# A nanobody against a BRCT domain-containing protein from Halobacteriales

Target: MGTALTDSKEKPDTRLPMTYVSHTVRSLCRDPIPDETVRLVLTFGEDASSGKIAEAVESLGGEVVRELQFDRLLVEVDQSELDAVCELDGVTAVETDAVLDQT

Starting nanobody, numbered sequentially along its chain: QVQLQESGGGLVQAGGSLRLSCAASGRGFRLNYMGWFRQAPGKEREFVAAISMSSGFTNYADSVKGRFTISRDNAKNTVYLQMNSLKPEDTAVYYCAAETTDDDGNLSDYWGQGTQVTVSS

A model of the two together, with the target as the first chain:
């Protein structure tokens, strides 16, 4: 089975806004460093529960570092979990903490 | 230190439009995100809209989607909130907010003084 041509005639390109994934995050998704973590800034929509997103991050073995303004969370996850983080329900953007780095 | 200065508030009839501006000034900072919150009398402050100053990604409260548009001018360290199809329930003090990172990597949050928007029926 190469292509799953299921009954998708009601969902061509009317999808909800796509999750924005920064260039840096996309690069890490392609070449994750085994057993290393990365800090991410997750943006979530108003209908999303920050608690539910925090739970999902923790179920992936990650940690919520703190809440940020503008409906965002700073989290830390294993790089092997980046694809799963980008697919979390309610998450509308995934960026690294590059602009938040304290050094 | 960063200072935020809002402008553009005022009185407008329902169905009308206003454009708010917020300019950030100061030294030794990088703007990460800027946006708007509002507070109506007797209510808690609520999120309205935000924009990433680096990527331009925008996020809106559901109550304003399709009516309000946030935009940025990075050369002026300024964001704008275009408010269309205004309703009496949009009446509030609108606050600009910014998240910054300084040269040492420290995060700081800044707030403007607020600008009143009053929508009459």
């Amino acid at each position: 089975m190469g292509t799953a041509l299921t009954d998708s005639k009601e969902k061509p390109d009317t999808r909800l806004p796509m999750t924005y994934v920064s260039h840096t995050v996309r690069s890490l998704c392609r070449d994750p460093i085994p057993d290393e973590t990365v800090r991410l800034v997750l943006t979530f929509g108003e209908d999303a529960s920050s608690g539910k997103i925090a739970e999902a991050v923790e179920s992936l073995g990650g940690e919520v570092v703190r809440e940020l303004q503008f409906d965002r969370l700073l989290v830390e996850v294993d790089q092997s979990e980046l694809d799963a983080v980008c697919e979390l329900d309610g998450v509308t953007a995934v960026e690294t903490d590059a602009v938040l780095d304290q050094t | 230190q960063v200072q935020l200065q809002e402008s553009g508030g005022g009185l407008v009839q329902a169905g009308g439009s206003l454009r708010l501006s917020c300019a950030a000034s100061g030294r030794g900072f990088r703007l990460n995100y800027m946006g708007w919150f509002r507070q109506a009398p007797g209510k808690e402050r609520e999120f309205v809209a935000a924009i990433s100053m680096s990527s331009g990604f925008t996020n809106y409260a559901d109550s304003v989607k399709g009516r309000f548009t946030i935009s940025r001018d990075n050369a002026k360290n300024t964001v704008y909130l275009q408010m269309n199809s205004l309703k009496p329930e949009d009446t509030a003090v609108y606050y600009c907010a910014a998240e910054t990172t300084d040269d040492d990597g420290n995060l700081s949050d800044y707030w403007g003084q607020g600008t009143q928007v009053t929508v009459s029926s």

All structures and effects described here come from computational predictions of the interface, not from measurements.

## The binder's CDR loops

The binder mutant Asp103His has a predicted affinity matching that of the starting design. Neither docks convincingly, so no contact explains the result of this CDR3 substitution.

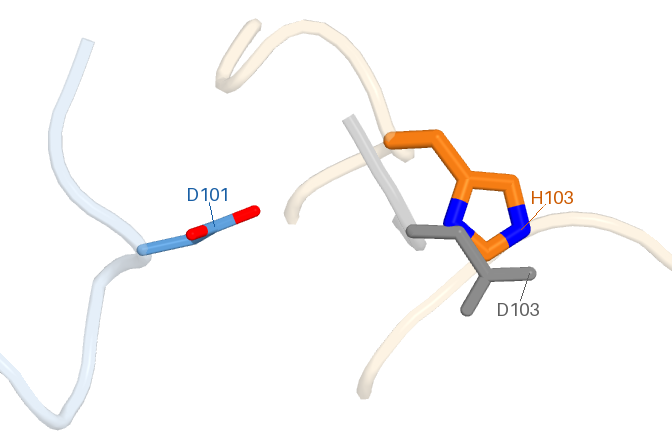
Asp103His near target Asp101, with the old side chain in gray, the new one in orange and target residues in blue. Only one of the repeated predictions is pictured each time, with dashes for its possible hydrogen bonds; a bond that most other predictions lack is treated as absent in the text.

Phe57Tyr/Glu99Asp/Asp109Asn is likely on par with the start. These conservative changes in CDR2 and CDR3 leave the binder's placement uncertain.

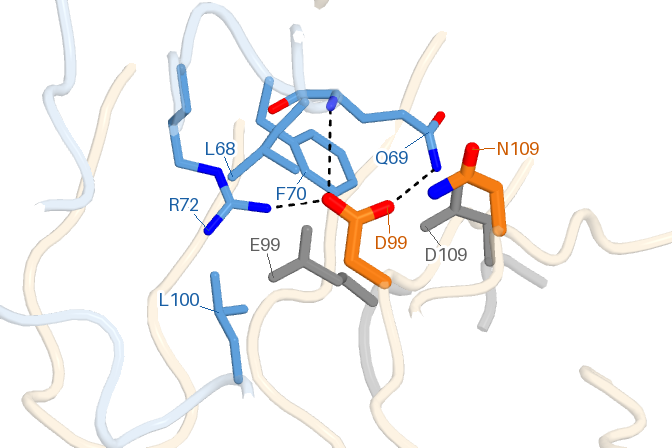
Glu99Asp and Asp109Asn with target Leu68, Gln69, Phe70, Arg72 and Leu100.

Within the binder, Tyr33Lys/Asn59Thr/Asp103Ser decreases predicted affinity. An aromatic ring in CDR1 gives way to a flexible, charged chain, but without a reliable pose the loss cannot be traced to it.

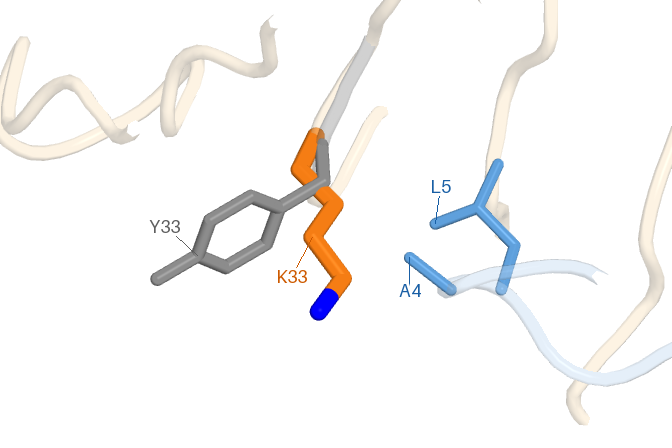
Tyr33Lys with target Ala4 and Leu5, the old binder laid onto the new pose.

With Tyr33Gly/Ala50Ile/Ser52Pro, modelled binding gets worse. This mutant removes the same ring and adds bulk and rigidity to CDR2, again with no dependable contacts to interpret. The start remains the best design so far.

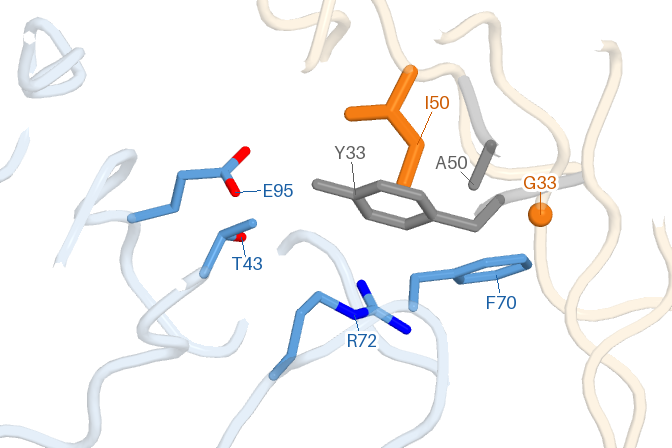
Tyr33Gly and Ala50Ile with target Thr43, Phe70, Arg72 and Glu95.

## The target's strands and the Phe70 loop

Under Phe57Tyr/Gly105Ala/Asp109Asn, the interface is predicted to become stronger, and all three substitutions are kept. A credible pose appears, with binder Tyr57 against target Tyr20 and Ala93, and binder Asn109 against target Gln69. Binder Ala105 makes no lasting contact. The earlier mutant containing Tyr57 and Asn109 gained nothing, so retaining Glu99 or adding Ala105 may also matter.

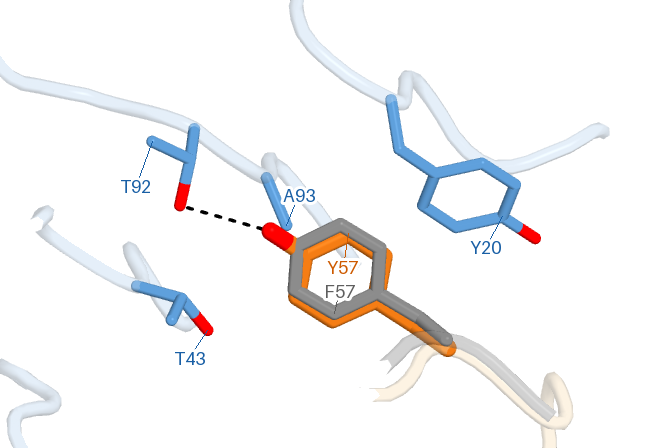
Phe57Tyr with target Tyr20, Thr43, Thr92 and Ala93.

The mutant Met34Tyr has a greatly increased predicted affinity and becomes the best design so far. Old and new side chains in CDR1 both only graze target Phe70, but the pose shifts. Binder Asn32 gains a hydrogen bond to the backbone of target Asp97, binder Tyr33 settles on target Val41, and binder Asn59 hydrogen-bonds to target Arg72. The salt bridge from binder Glu99 to that arginine is lost, as is the packing of binder Leu107 on target Arg66. The larger ring probably acts indirectly, by reseating the loops.

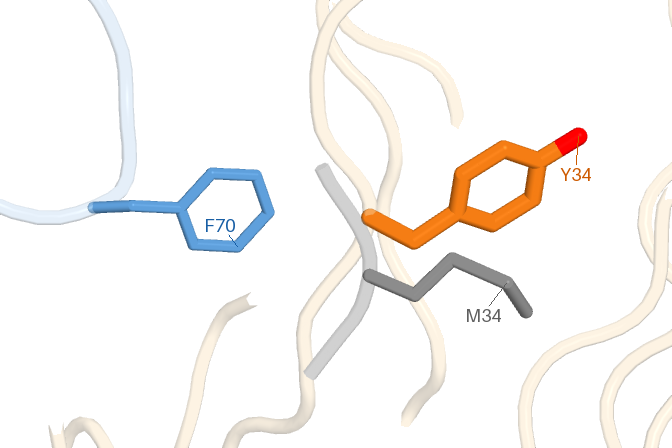
Met34Tyr with target Phe70.

Gly35Glu/Tyr57His/Asp102Gly is likely a far poorer binder than the best design so far, and has no reliable pose. Binder Gly35 lay just within reach of target Phe70, where glutamate may be too large and polar. Binder Tyr57 covered target Tyr20, Thr43 and Ala93, and the backbone of binder Asp102 hydrogen-bonded to target Arg66. Any of the substitutions could be responsible.

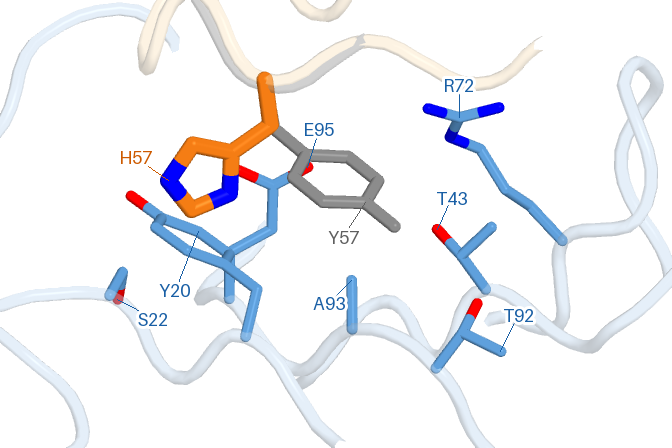
Tyr57His, laid onto the earlier design's pose, with target Tyr20, Thr43, Ala93 and their neighbors.

The Tyr33Met/Thr100Asn/Thr101Val change sharply decreases predicted affinity. Binder Met33 still meets target Phe70 and Arg72, but lacks the tyrosine's packing on target Val41 and its hydrogen bond to target Glu95. In CDR3, the backbone hydrogen bonds from the two threonines to target Arg66 and Arg39 disappear. The pose shifts and binder Val101 lands on target Leu100, apparently poor compensation.

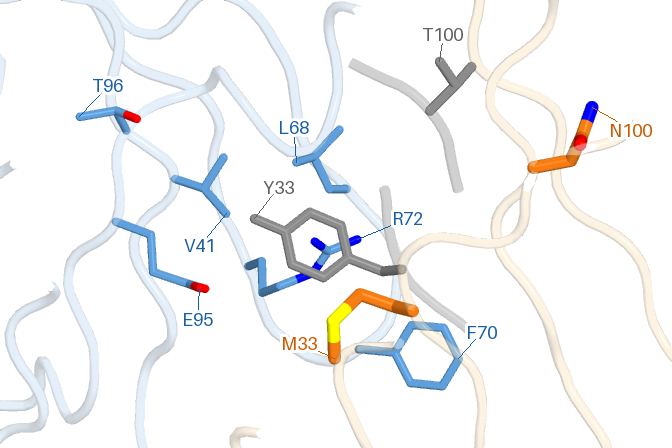
Tyr33Met and Thr100Asn with target Val41, Leu68, Phe70, Arg72 and Glu95.

With Leu107Glu, modelled binding stays about where it was, and the substitution is not kept. Neither side chain holds a steady contact with the target, which probably explains the tolerance. A new salt bridge between binder Arg30 and target Asp101 brings no clear benefit.

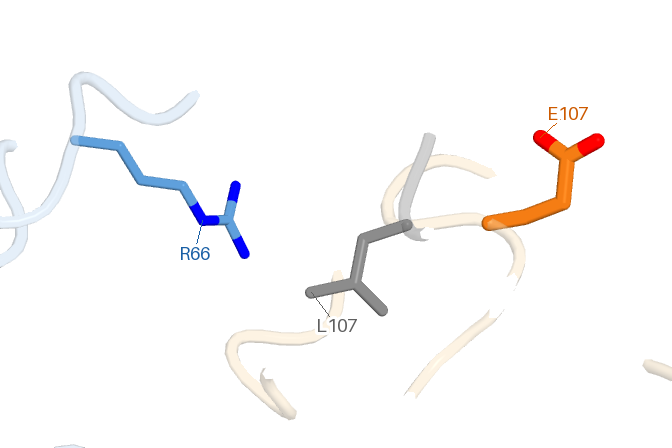
Leu107Glu with target Arg66.

Under Tyr33Val/Ala98Val/Thr101Asp, the predicted interface becomes much weaker, and the pose is no longer trustworthy. Valine probably cannot span the patch covered by binder Tyr33. Binder Ala98 had a backbone hydrogen bond to target Gln69, while binder Thr101 packed against target Leu74 and Asp97, where another aspartate could be repelled.

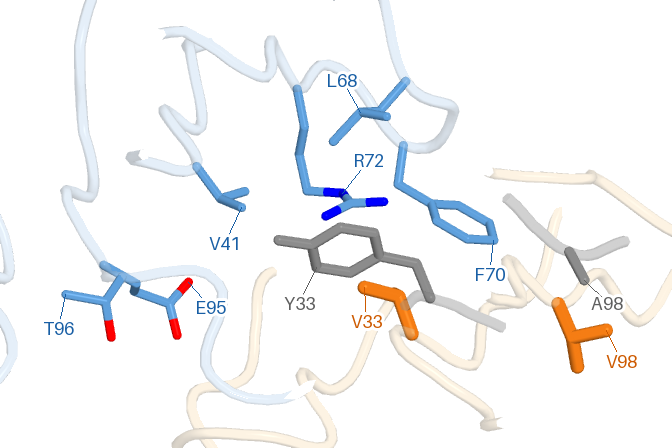
Tyr33Val and Ala98Val with target Val41, Leu68, Phe70, Arg72 and Glu95.

## Around target Arg72

The mutant Tyr33His/Met53Trp/Leu107Glu has a greatly increased predicted affinity, and all three substitutions are carried forward. Binder His33 gives up the hydrogen bond to target Glu95 but keeps the packing on target Val41, Phe70 and Arg72, suggesting that a flat ring matters more than the hydroxyl. In CDR2, Trp53 rests against target Gln102, whereas methionine had no stable partner. Binder Ser52 and Thr101 gain hydrogen bonds to target Arg72 and Asp97, respectively. Binder Glu107 still makes no steady contact and was neutral alone, so the gain probably comes from one or both rings.

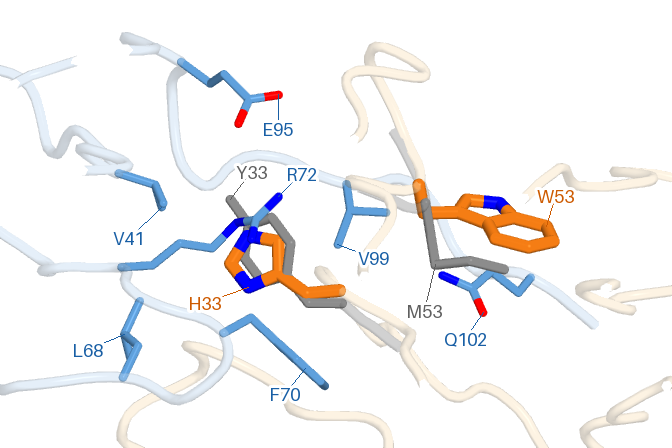
Tyr33His and Met53Trp with target Val41, Phe70, Arg72, Glu95 and Gln102.

Ser55Arg/Asn59Gln/Asp102Leu is likely a far poorer binder than the new best design so far, and its placement is uncertain. Binder Ser55 sat against target Tyr20 and hydrogen-bonded to target Glu95. Binder Asn59 bridged target Arg72 and the Phe70 backbone, while binder Asp102 only brushed target Arg66. Longer side chains at 55 and 59 may overshoot these close polar partners.

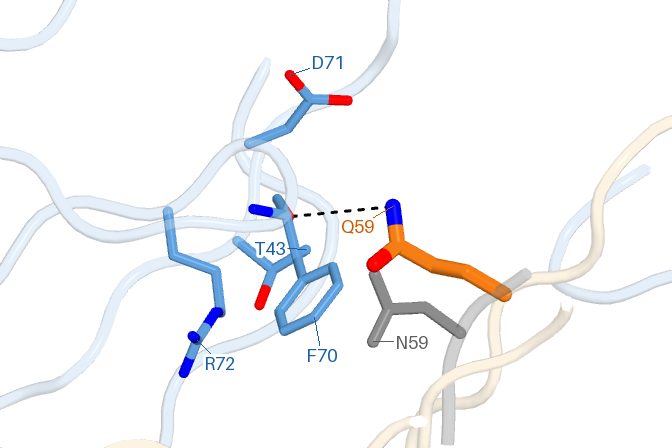
Asn59Gln with target Thr43, Phe70, Asp71 and Arg72.

## CDR1 and the target's C-terminal tail

The Gly26Ser/Phe29Ser/Glu99Ser change greatly decreases predicted affinity. Binder Gly26 was marginal to the interface, but binder Phe29 lay along target Gln102 and Thr103, with a backbone-to-backbone hydrogen bond to Gln102. Serine loses these contacts. In CDR3, Ser99 keeps target Phe70 but loses target Leu68 and Gln69. The pose shifts, and its new contacts do not appear to make up the loss.

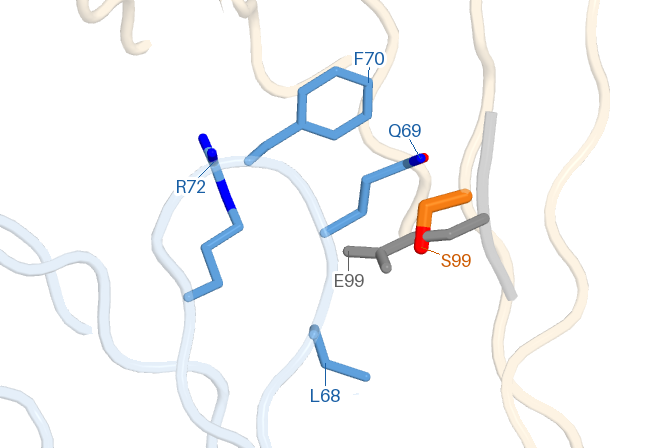
Glu99Ser with target Leu68, Gln69, Phe70 and Arg72.

With Gly28Lys/Phe29Val/Thr100Ala, modelled binding gets worse. Binder Lys28 loses glycine's backbone hydrogen bond to target Thr103, and binder Val29 only skims target Gln102. Binder Ala100 preserves the backbone bond to target Arg66, although neighboring Thr101 lets go of target Asp97. The loosened hold on the tail is a plausible cause.

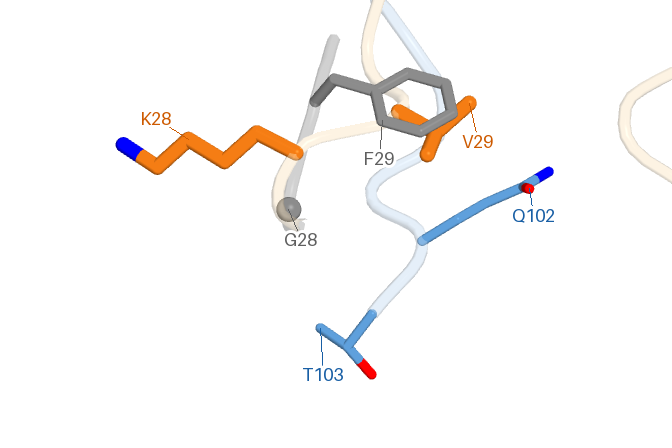
Phe29Val and Gly28Lys with target Gln102 and Thr103.

Under Gly28Asn alone, the interface is predicted to become much weaker. The backbone bond to target Thr103 again disappears, leaving only glancing contact there. Other contacts form along the tail, but binder Asn59 and Glu99 both lose their hold on target Phe70. Glycine probably permits a close approach or a loop shape that neither asparagine nor lysine reproduces.

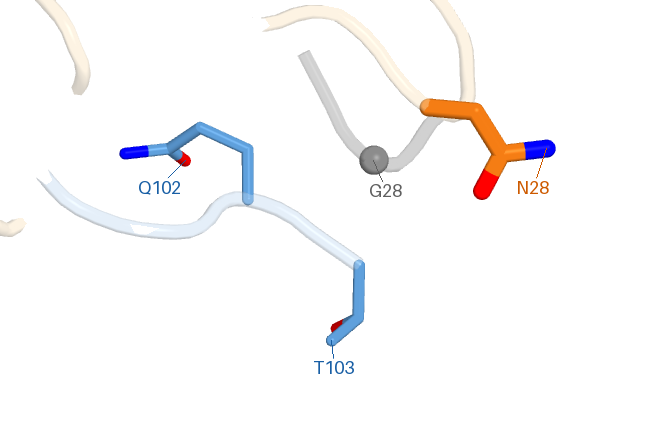
Gly28Asn with target Gln102 and Thr103.

The mutant Arg30Lys/Leu31Glu/Asp102Phe has a greatly decreased predicted affinity. Binder Arg30 packed against target Val99 and Asp101, and the backbone of binder Leu31 hydrogen-bonded to target Gln102. Neither replacement keeps a steady contact, so positive charge alone seems insufficient at 30. Binder Phe102 reaches target Ala98, but binder Glu99 leaves target Phe70 and binder Asn109 loses its hydrogen bond to target Gln69.

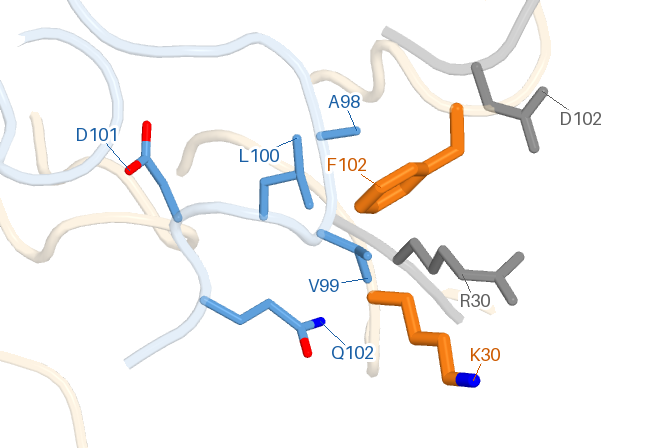
Arg30Lys and Asp102Phe with target residues Ala98 through Gln102.

## Around target Glu95 and Gln69

Tyr34Glu/Ser52Glu/Ser55Ile is likely a far poorer binder, with no convincing pose. In the best design so far, binder Tyr34 hydrogen-bonds to target Gln102, and both serines hydrogen-bond to target Glu95. Glutamate at 52 would put like charges together, and isoleucine at 55 has no hydroxyl to offer, though the separate effects are unresolved.

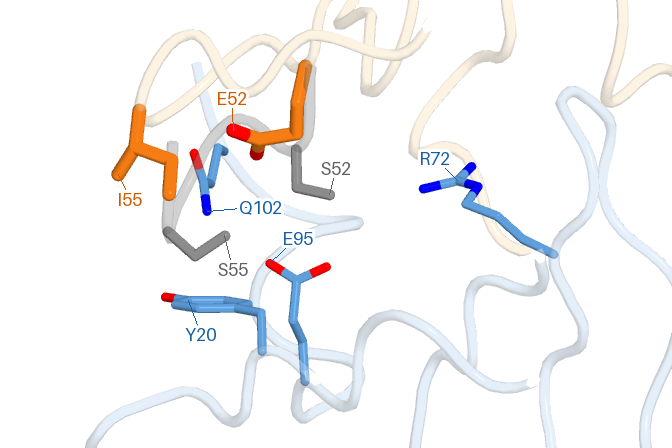
Ser52Glu and Ser55Ile with target Tyr20, Arg72, Glu95 and Gln102.

Within the binder, Glu99Thr alone greatly decreases predicted affinity and leaves the pose in doubt. Binder Glu99 stretched along target Leu68, Gln69 and Phe70 and hydrogen-bonded to the Gln69 backbone. Threonine is probably too short to do the same, consistent with the lack of improvement in the mutants carrying serine or aspartate here.

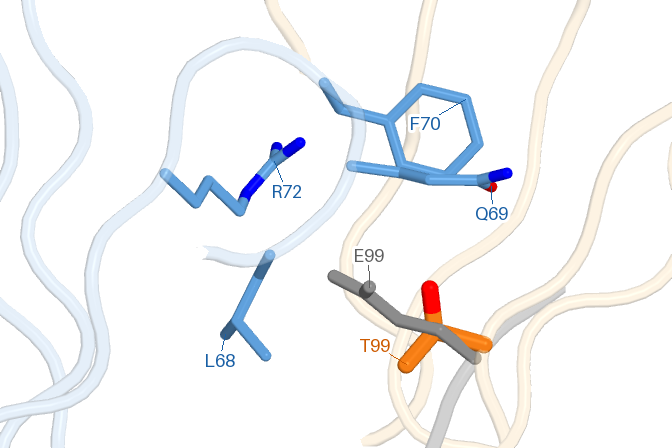
Glu99Thr with target Leu68, Gln69, Phe70 and Arg72.

## The complete interface

The best design overall carries Tyr33His/Met34Tyr/Met53Trp/Phe57Tyr/Gly105Ala/Leu107Glu/Asp109Asn. It has a confidently modelled interface and is predicted to bind far better than the start.

Its sequence: QVQLQESGGGLVQAGGSLRLSCAASGRGFRLNHYGWFRQAPGKEREFVAAISWSSGYTNYADSVKGRFTISRDNAKNTVYLQMNSLKPEDTAVYYCAAETTDDDANESNYWGQGTQVTVSS

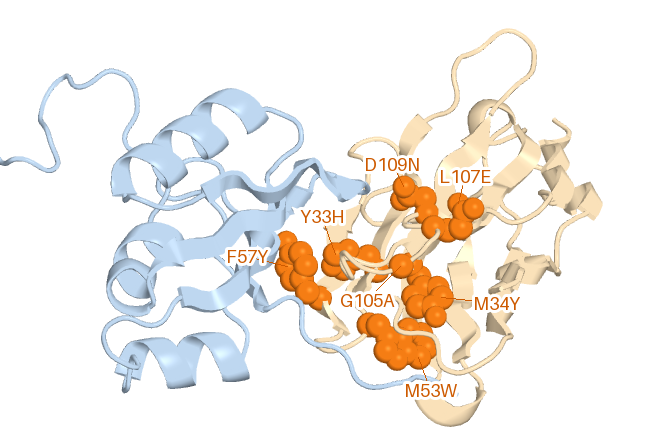
The whole final complex, with the target in pale blue, the binder in pale orange and side chains that differ from the start as orange spheres.

## What the target wants from a binder

The predictions favor a binder that surrounds target Phe70, here with His33, Ala50, Ala97, Glu99 and the framework residues Phe37 and Phe47. A flat ring appears to suit binder position 33, and position 99 seems to need glutamate's reach. Tyrosine is favored over methionine at 34.

Along the target's tail, the models favor binder Gly28, an aromatic ring at 29 and Arg30, with Trp53 beside target Gln102. Across the target's strands, they favor small polar groups at binder 52, 55 and 59, facing target Arg72 and Glu95, and Tyr57 over target Tyr20, Thr43 and Ala93. Binder Thr100 and Thr101 offer their backbones to target Arg66 and Arg39, and binder Asn109 pairs with target Gln69. Binder position 107 tolerates either leucine or glutamate.

The clearest predicted liabilities, each seen in a single substitution, are asparagine in place of binder Gly28 and threonine in place of Glu99. Combined mutants also argue, less directly, against removing the rings at 29 and 33, enlarging the serines at 52 and 55, or placing acidic side chains beside target Glu95 and Asp97.